User: The target is a DUF1987 domain-containing protein from Bacteroidota, possibly one domain of it. What is the site like for this 91-residue minibinder?

Target: MDIIILKETYDTPKVVLDKDKGIFEISGRSYPEDTAEFYIPILGWITEYVENANENTKFVFKMDYFNSSSYKPFLDILLKLSKLSAAGGNVQVEWYYKEGDWNVKEAGEEFAEIVDLSFTYKTFE

Starting binder: RRRLFRRNDERFERILEEAEDILEEEMELFREINPDGSEEEIIDFFFDFAPEVVEYAISNNDDDDDDDDDELKDEFLRYLFRRILRLIKNR

Modelled complex:
Amino acid sequence: MDIIILKETYDTPKVVLDKDKGIFEISGRSYPEDTAEFYIPILGWITEYVENANENTKFVFKMDYFNSSSYKPFLDILLKLSKLSAAGGNVQVEWYYKEGDWNVKEAGEEFAEIVDLSFTYKTFE
Amino acid sequence: RRRLFRRNDERFERILEEAEDILEEEMELFREINPDGSEEEIIDFFFDFAPEVVEYAISNNDDDDDDDDDELKDEFLRYLFRRILRLIKNR
Repeated sequence: MDIIILKETYDTPKVVLDKDKGIFEISGRSYPEDTAEFYIPILGWITEYVENANENTKFVFKMDYFNSSSYKPFLDILLKLSKLSAAGGNVQVEWYYKEGDWNVKEAGEEFAEIVDLSFTYKTFE
Repeated sequence: RRRLFRRNDERFERILEEAEDILEEEMELFREINPDGSEEEIIDFFFDFAPEVVEYAISNNDDDDDDDDDELKDEFLRYLFRRILRLIKNR
């Protein structure tokens, strides 16, 4: 399965999706000019991954910021992972937020109430 | 960053409350018309609808001509999407 490695830019997050190493991370800032263009290949990767997933999946969101248009792609990622979990996979979500950034933390909590996944909340500086 | 709305800002609360009321009414109607609609269909519809609700609520509660402030609209949308998720969970 191909690997996705996208470097962080000012407006788009770092993305690392590597099945063989068990690395699943989106981090940084998400304010893409064309949200669909940026996230379609990421969503496609996850769609393929969940059809033949690792026994354990730890998906990391470590966001400095994400704009309103990023909510749907994030939810779509989480819903695909939720289907994997319902099918018997072990799926965990690590949701990082900057110390004091209650908007990001609360967004993670709201996502967690919709999707049936185990969230762990962690701060970073 | 520049001017962050706080949750207890009275102007912010009025705009958000009006937007939430519109969404609640539309969600009741959507469910009556589409009783077999899935959660994904509800999410898709209301995430697409929310920007228009925000623009309407801003226009009703703002007497200035700054209704093209994208950062302000984005901030309201970030809060409103969280409300949509809560409404979907709470029937």

Advisor: The site is mostly helical. A target loop, Y65 to N67, leads into the stretch from S68 to K83, beside another from N103 to I114. The binder faces them with its second and third helices. All structures here are computer models, and the binding outcomes are predictions drawn from them, not measurements.

User: Does R2M loosen the binder's hold?

Advisor: No, the predicted hold is about the same. Binder loop residue R2 has no steady contact, and methionine only grazes target N103. The starting design stays.

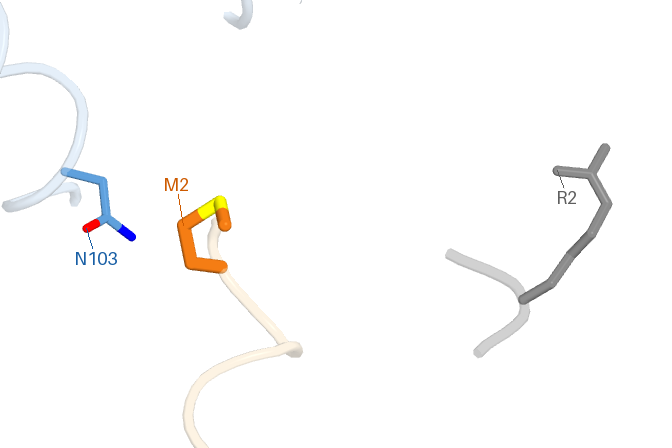
R2M near target N103, with the old binder overlaid on the new pose; old side chains are gray, new ones orange and target residues blue. The close-ups each come from a single predicted structure, whose polar contacts are dashed; a bond that most other predictions lack is treated as absent in the text.

User: Is the R78Q mutant a poorer binder than the starting design?

Advisor: No, it is predicted to be better. In the third helix, arginine lies against target Y65, N67, S68 and Y71 and hydrogen-bonds to the F66 backbone. Glutamine keeps only N67, S68 and Y71, while binder R82 gains a hydrogen bond to target N103. A shorter, neutral side chain may suit this uncharged patch. R78Q carries forward.

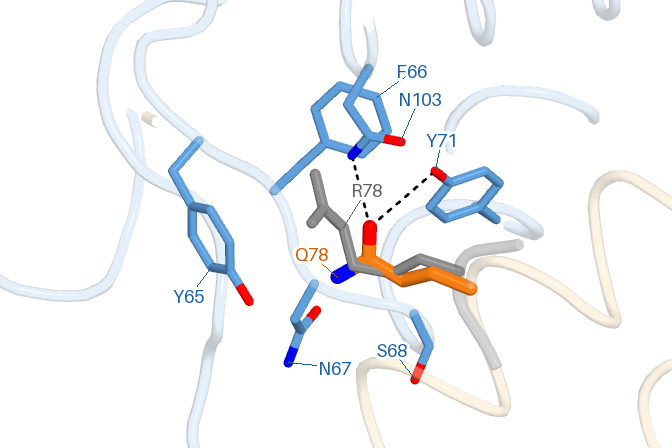
R78Q with target Y65, F66, N67, S68, Y71 and N103.

User: Is I43V/D74N predicted to bind more weakly than the best design so far, or more strongly?

Advisor: Far more weakly, by prediction, and the model cannot place it reliably. Binder I43, in the second helix, rests on target K72 and L75; D74, in the third, hydrogen-bonds to target Y65 and S68. Valine is smaller and asparagine lacks the charge, so either could be responsible. Both are dropped.

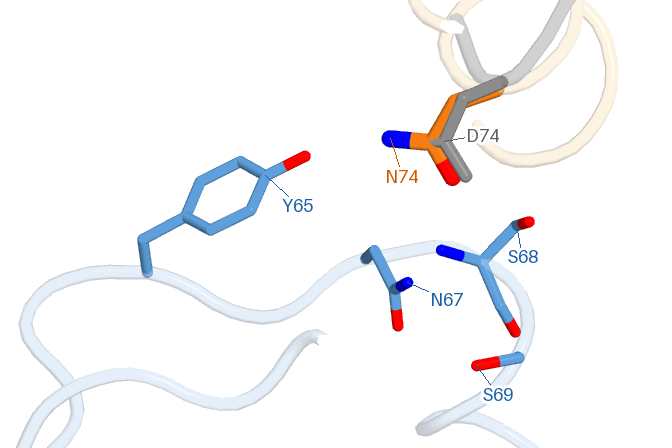
D74N, overlaid on the earlier design's pose, with target Y65, N67, S68 and S69.

User: Is binding diminished in the E40F mutant?

Advisor: Yes, predicted binding is diminished. This second-helix glutamate forms a salt bridge with target K83, whereas phenylalanine leans on target L79. The hydrophobic contact apparently cannot replace the charge pair, so E40 stays.

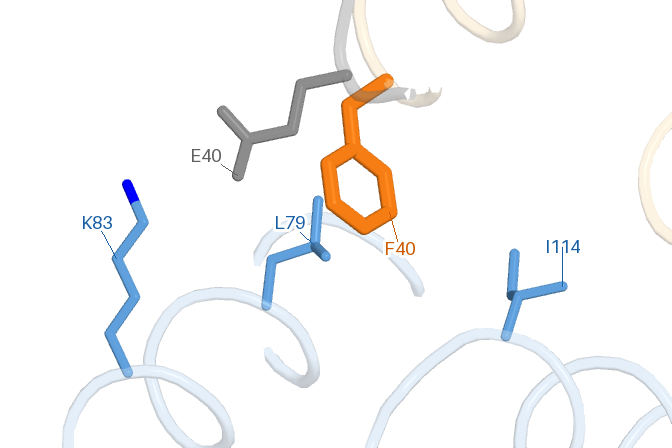
E40F with target L79, K83 and I114.

User: Does D44E/F47V make a better or a worse binder?

Advisor: A much worse one by prediction, with no trustworthy pose. In the second helix, D44 pairs with target K72, and F47 covers target Y71, K72 and L75. Lengthening the acid or removing the ring could each spoil the fit. Neither change is kept.

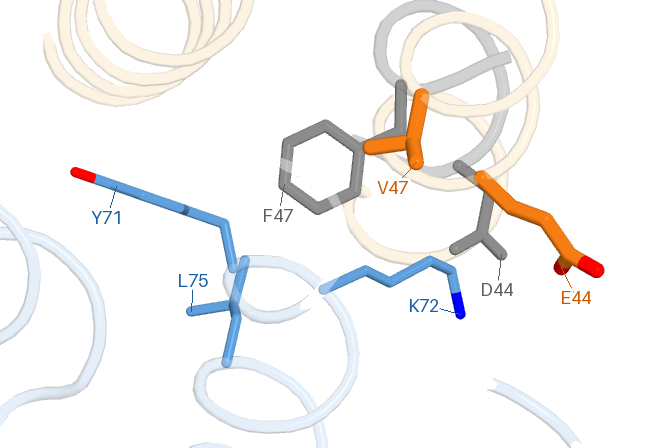
D44E/F47V with target Y71, K72 and L75.

User: Judge L85M: does binding drop?

Advisor: Yes, computed binding drops sharply. The third-helix leucine nestles against target E110, F111 and I114. Methionine keeps F111 and I114 but trades E110 for Y71. Both are hydrophobic, so leucine's branched shape probably matters, and it stays.

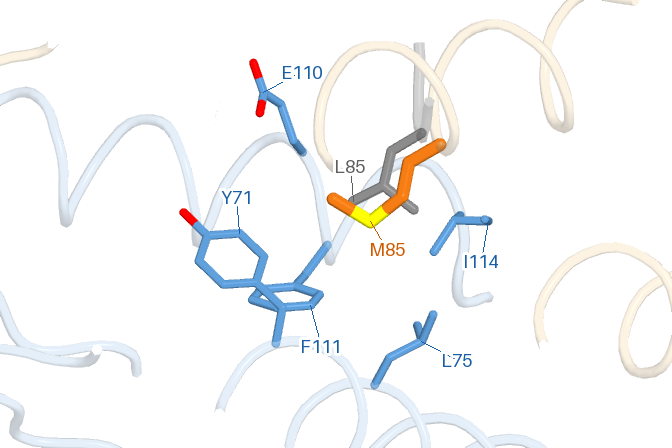
L85M with target Y71, L75, E110, F111 and I114.

User: Does I43W reduce the hold on the target?

Advisor: Yes, the modelled hold is greatly reduced. Tryptophan keeps target L75 and reaches I114 but leaves K72. Binder E40 and R82 also lose their salt bridges to target K83 and E110. The bulky ring may nudge the helices out of place, so I43 stays.

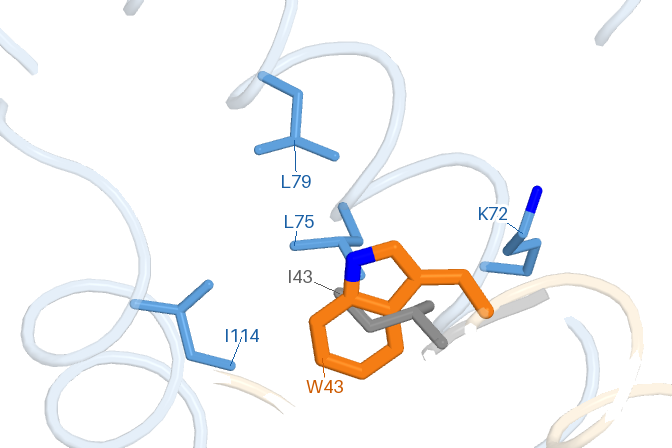
I43W with target K72, L75, L79 and I114.

User: Is Q78A a poorer binder than the best design so far?

Advisor: Yes, it is predicted to be far poorer, and its placement is uncertain. Alanine is probably too short to cover target N67, S68 and Y71 as glutamine does, so simply shrinking this position is no advantage. Q78 stays.

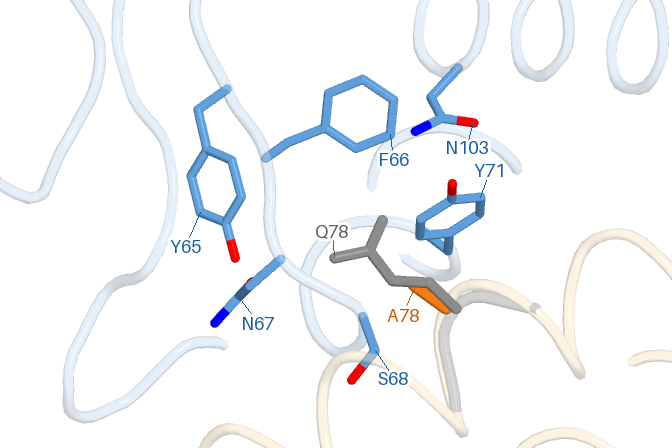
Q78A with target Y65, F66, N67, S68, Y71 and N103.

User: Would R82L be expected to bind more weakly or more strongly?

Advisor: More strongly, the prediction says. This third-helix arginine forms salt bridges with target E106 and E110 and a hydrogen bond with N103. Leucine gives those up, still contacts Y71, E106 and E110, and adds A107. Meanwhile binder R86 picks up a salt bridge to target E106, and R91 one to E110. Leucine plausibly fills a hydrophobic spot while other arginines serve the acids. R82L joins R78Q.

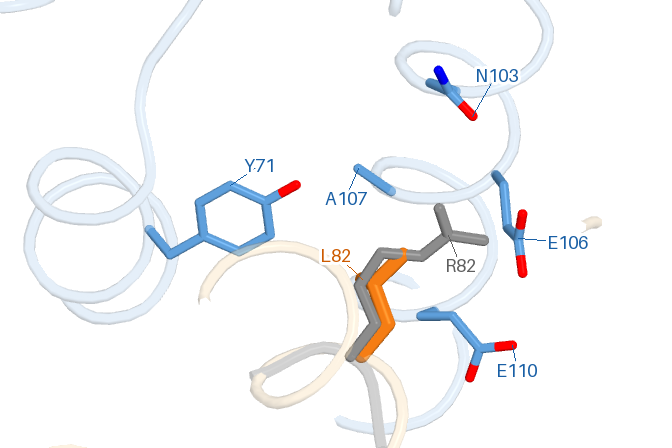
R82L with target Y71, N103, E106, A107 and E110.

User: Does L77N diminish binding?

Advisor: No, predicted binding is essentially undiminished. The third-helix leucine sits against target S68, which asparagine only brushes, suggesting that this contact contributes little. With no gain, L77 stays.

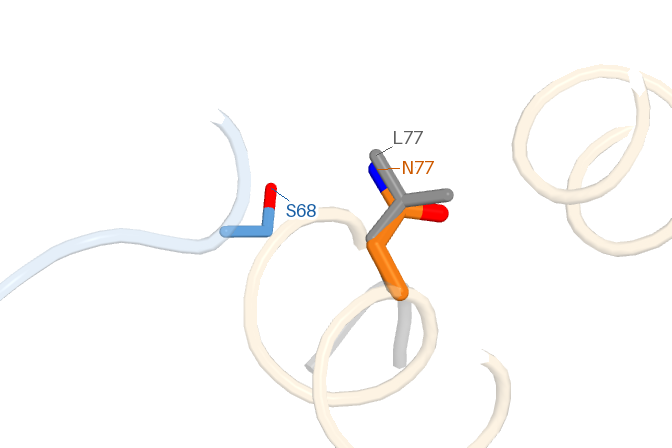
L77N with target S68.

User: Is the binder better or worse with L77F/F81M?

Advisor: Far worse in the model, which finds no dependable pose. Binder L77 meets target S68, and F81, a helical turn along, meets S68 and Y71. Adding a ring at 77 could crowd the site, and removing one at 81 could cost packing. The effects cannot be separated, and both changes are dropped.

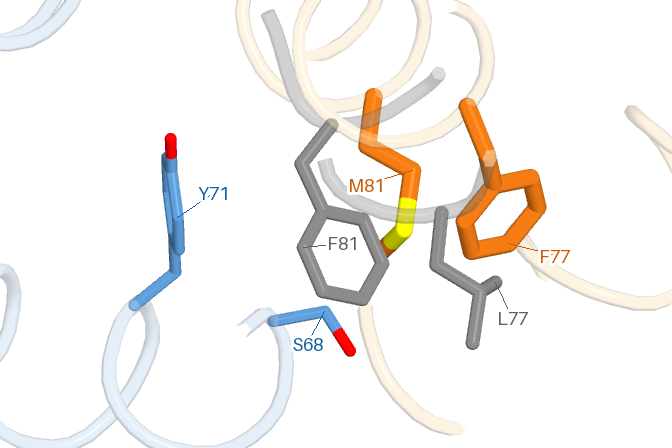
L77F/F81M with target S68 and Y71.

User: Judge E40D: does binding fall?

Advisor: Yes, it is predicted to fall steeply. Here binder E40 only skims target L79 and K83, and aspartate makes no lasting contact. The binder also loses Q78's hydrogen bond to target Y71 and R91's salt bridge to target E110. Reach may matter as well as charge, though so faint a contact hardly explains the size of the loss. E40 stays.

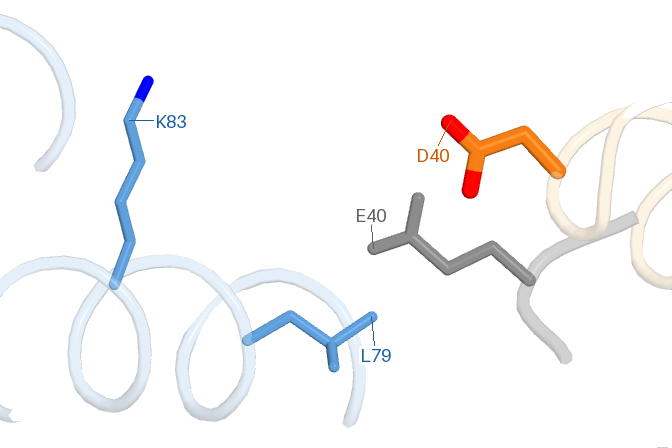
E40D with target L79 and K83.

User: Does Q78T/L82H weaken the hold?

Advisor: Yes, the predicted hold is much weaker. Threonine still touches target Y71 but loses glutamine's hydrogen bond to it, along with the N67 and S68 contacts. Histidine keeps leucine's partners and adds hydrogen bonds to target Y71 and E110. Short reach at 78 would fit the alanine result, but a polar ring at 82 may also hurt. Neither is kept.

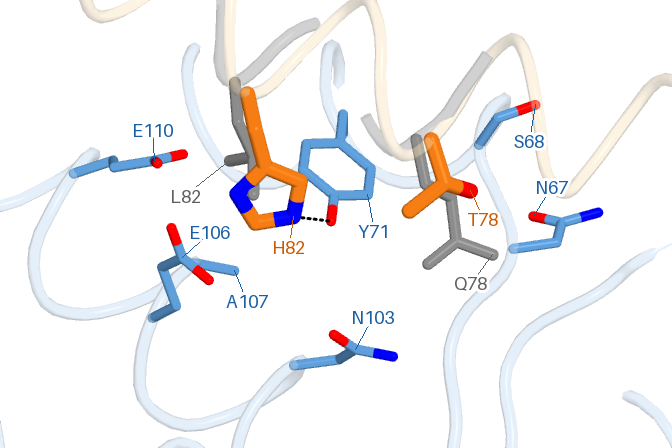
Q78T/L82H with target N67, S68, Y71, N103, E106, A107 and E110.

User: Is the L77M mutant a poorer binder?

Advisor: Yes, poorer by prediction. Methionine makes only glancing contact with target S68, and binder R3 leaves target N103. Asparagine does both without penalty, so the contacts don't explain this result. L77 stays.

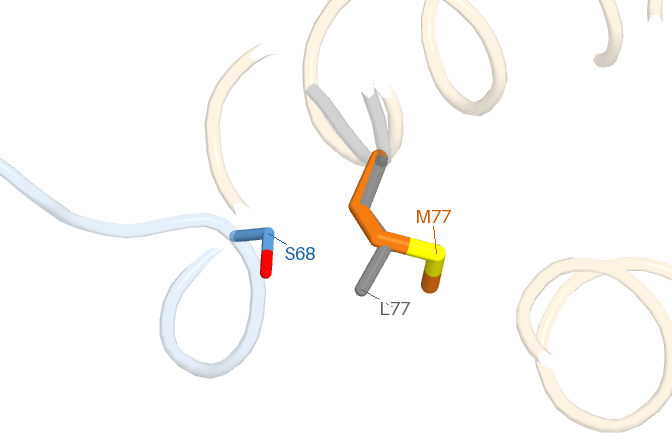
L77M with target S68.

User: Is R1S/R3N predicted to bind more weakly or more strongly?

Advisor: More strongly, as modelled. Both lie in the binder's opening loop. R1 has no stable contact and R3 touches target N103, while neither replacement holds onto the target. The contacts don't account for the gain, and neither change can be credited alone. Both carry forward.

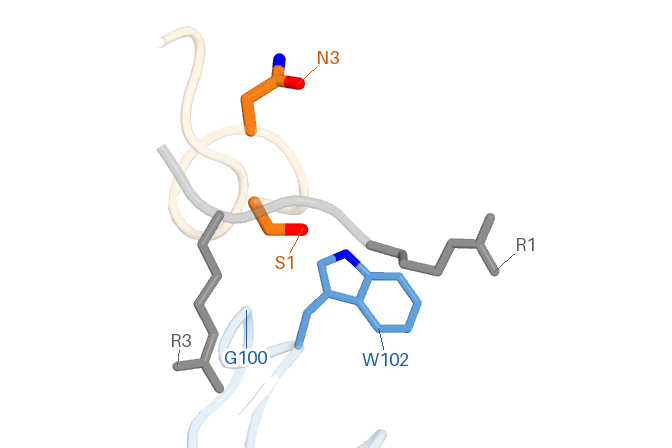
R1S/R3N near target G100 and W102, with the old binder overlaid on the new pose.

User: On this updated design, does I43W diminish binding?

Advisor: Yes, predicted binding is again greatly diminished. Tryptophan keeps target L75 and loses K72. Binder E40, Q78 and L85 lose, respectively, the salt bridge to target K83, the hydrogen bond to Y71 and the contact with F111. Excess bulk again seems to disturb the wider interface, so I43 stays.

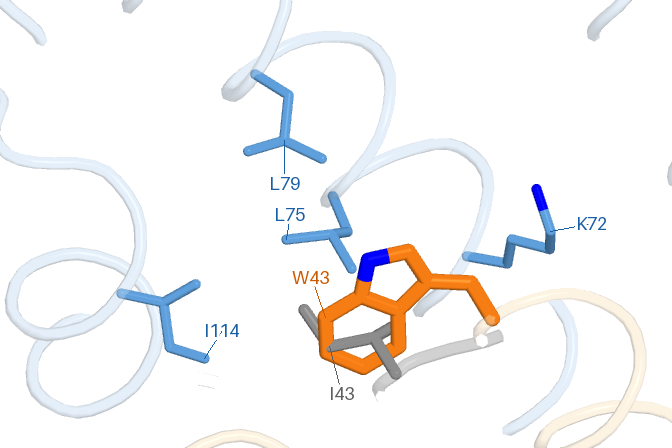
I43W with target K72, L75, L79 and I114.

User: Does E40F/K89R give a better or a worse binder?

Advisor: A worse one, as computed. F40 again swaps the salt bridge with target K83 for contact with L79. Near the third helix's end, K89 touches target I114; arginine instead meets E113 and pairs with E110, which binder R91 lets go. E40F alone is unfavorable on an earlier design, so K89R's own effect is unclear. Both are dropped.

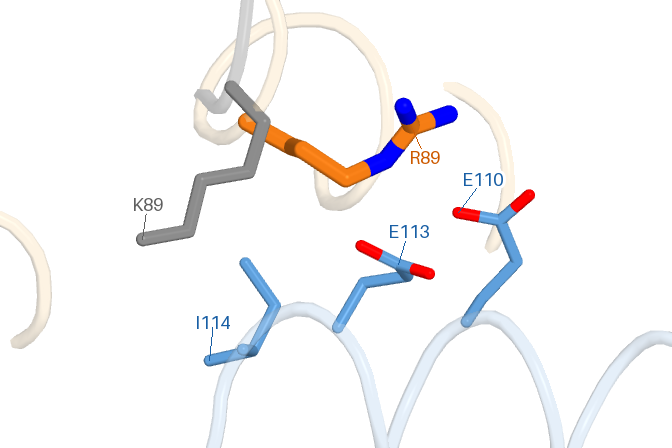
K89R with target E110, E113 and I114.

User: Which design is best overall, and what does this target want?

Advisor: The best is R1S/R3N/R78Q/R82L, predicted to bind far better than the start, with a confidently modelled interface.

Final binder: SRNLFRRNDERFERILEEAEDILEEEMELFREINPDGSEEEIIDFFFDFAPEVVEYAISNNDDDDDDDDDELKDEFLQYLFLRILRLIKNR

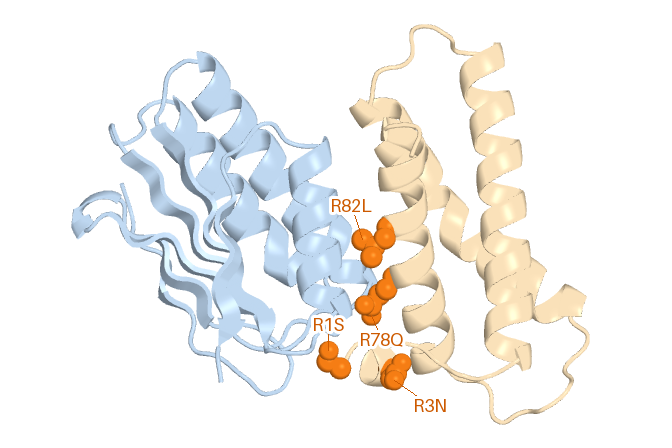
The whole final complex, with the target pale blue, the binder pale orange and side chains that differ from the start as orange spheres.

The predictions favor a closely fitted hydrophobic center: binder I43 against target K72 and L75, L82 against Y71 and A107, and L85 against F111 and I114. Binder F47 and F81 flank target Y71, though the evidence for keeping these rings comes from paired changes.

Around that center, they favor a mid-length, neutral glutamine at binder 78, reaching target N67, S68 and Y71, and glutamate at 40, facing target K83. The best design also keeps D44 paired with target K72, D74 bonded to Y65 and S68, and R86 and R91 by the target's acidic E106 and E110 patch. Serine at 1 and asparagine at 3 are favored together, for unclear reasons.

The predictions argue against tryptophan at binder 43, alanine at 78, methionine at 77 or 85, and aspartate or phenylalanine at 40. Preserving charge or hydrophobicity is not enough in these models; length and shape appear to matter too.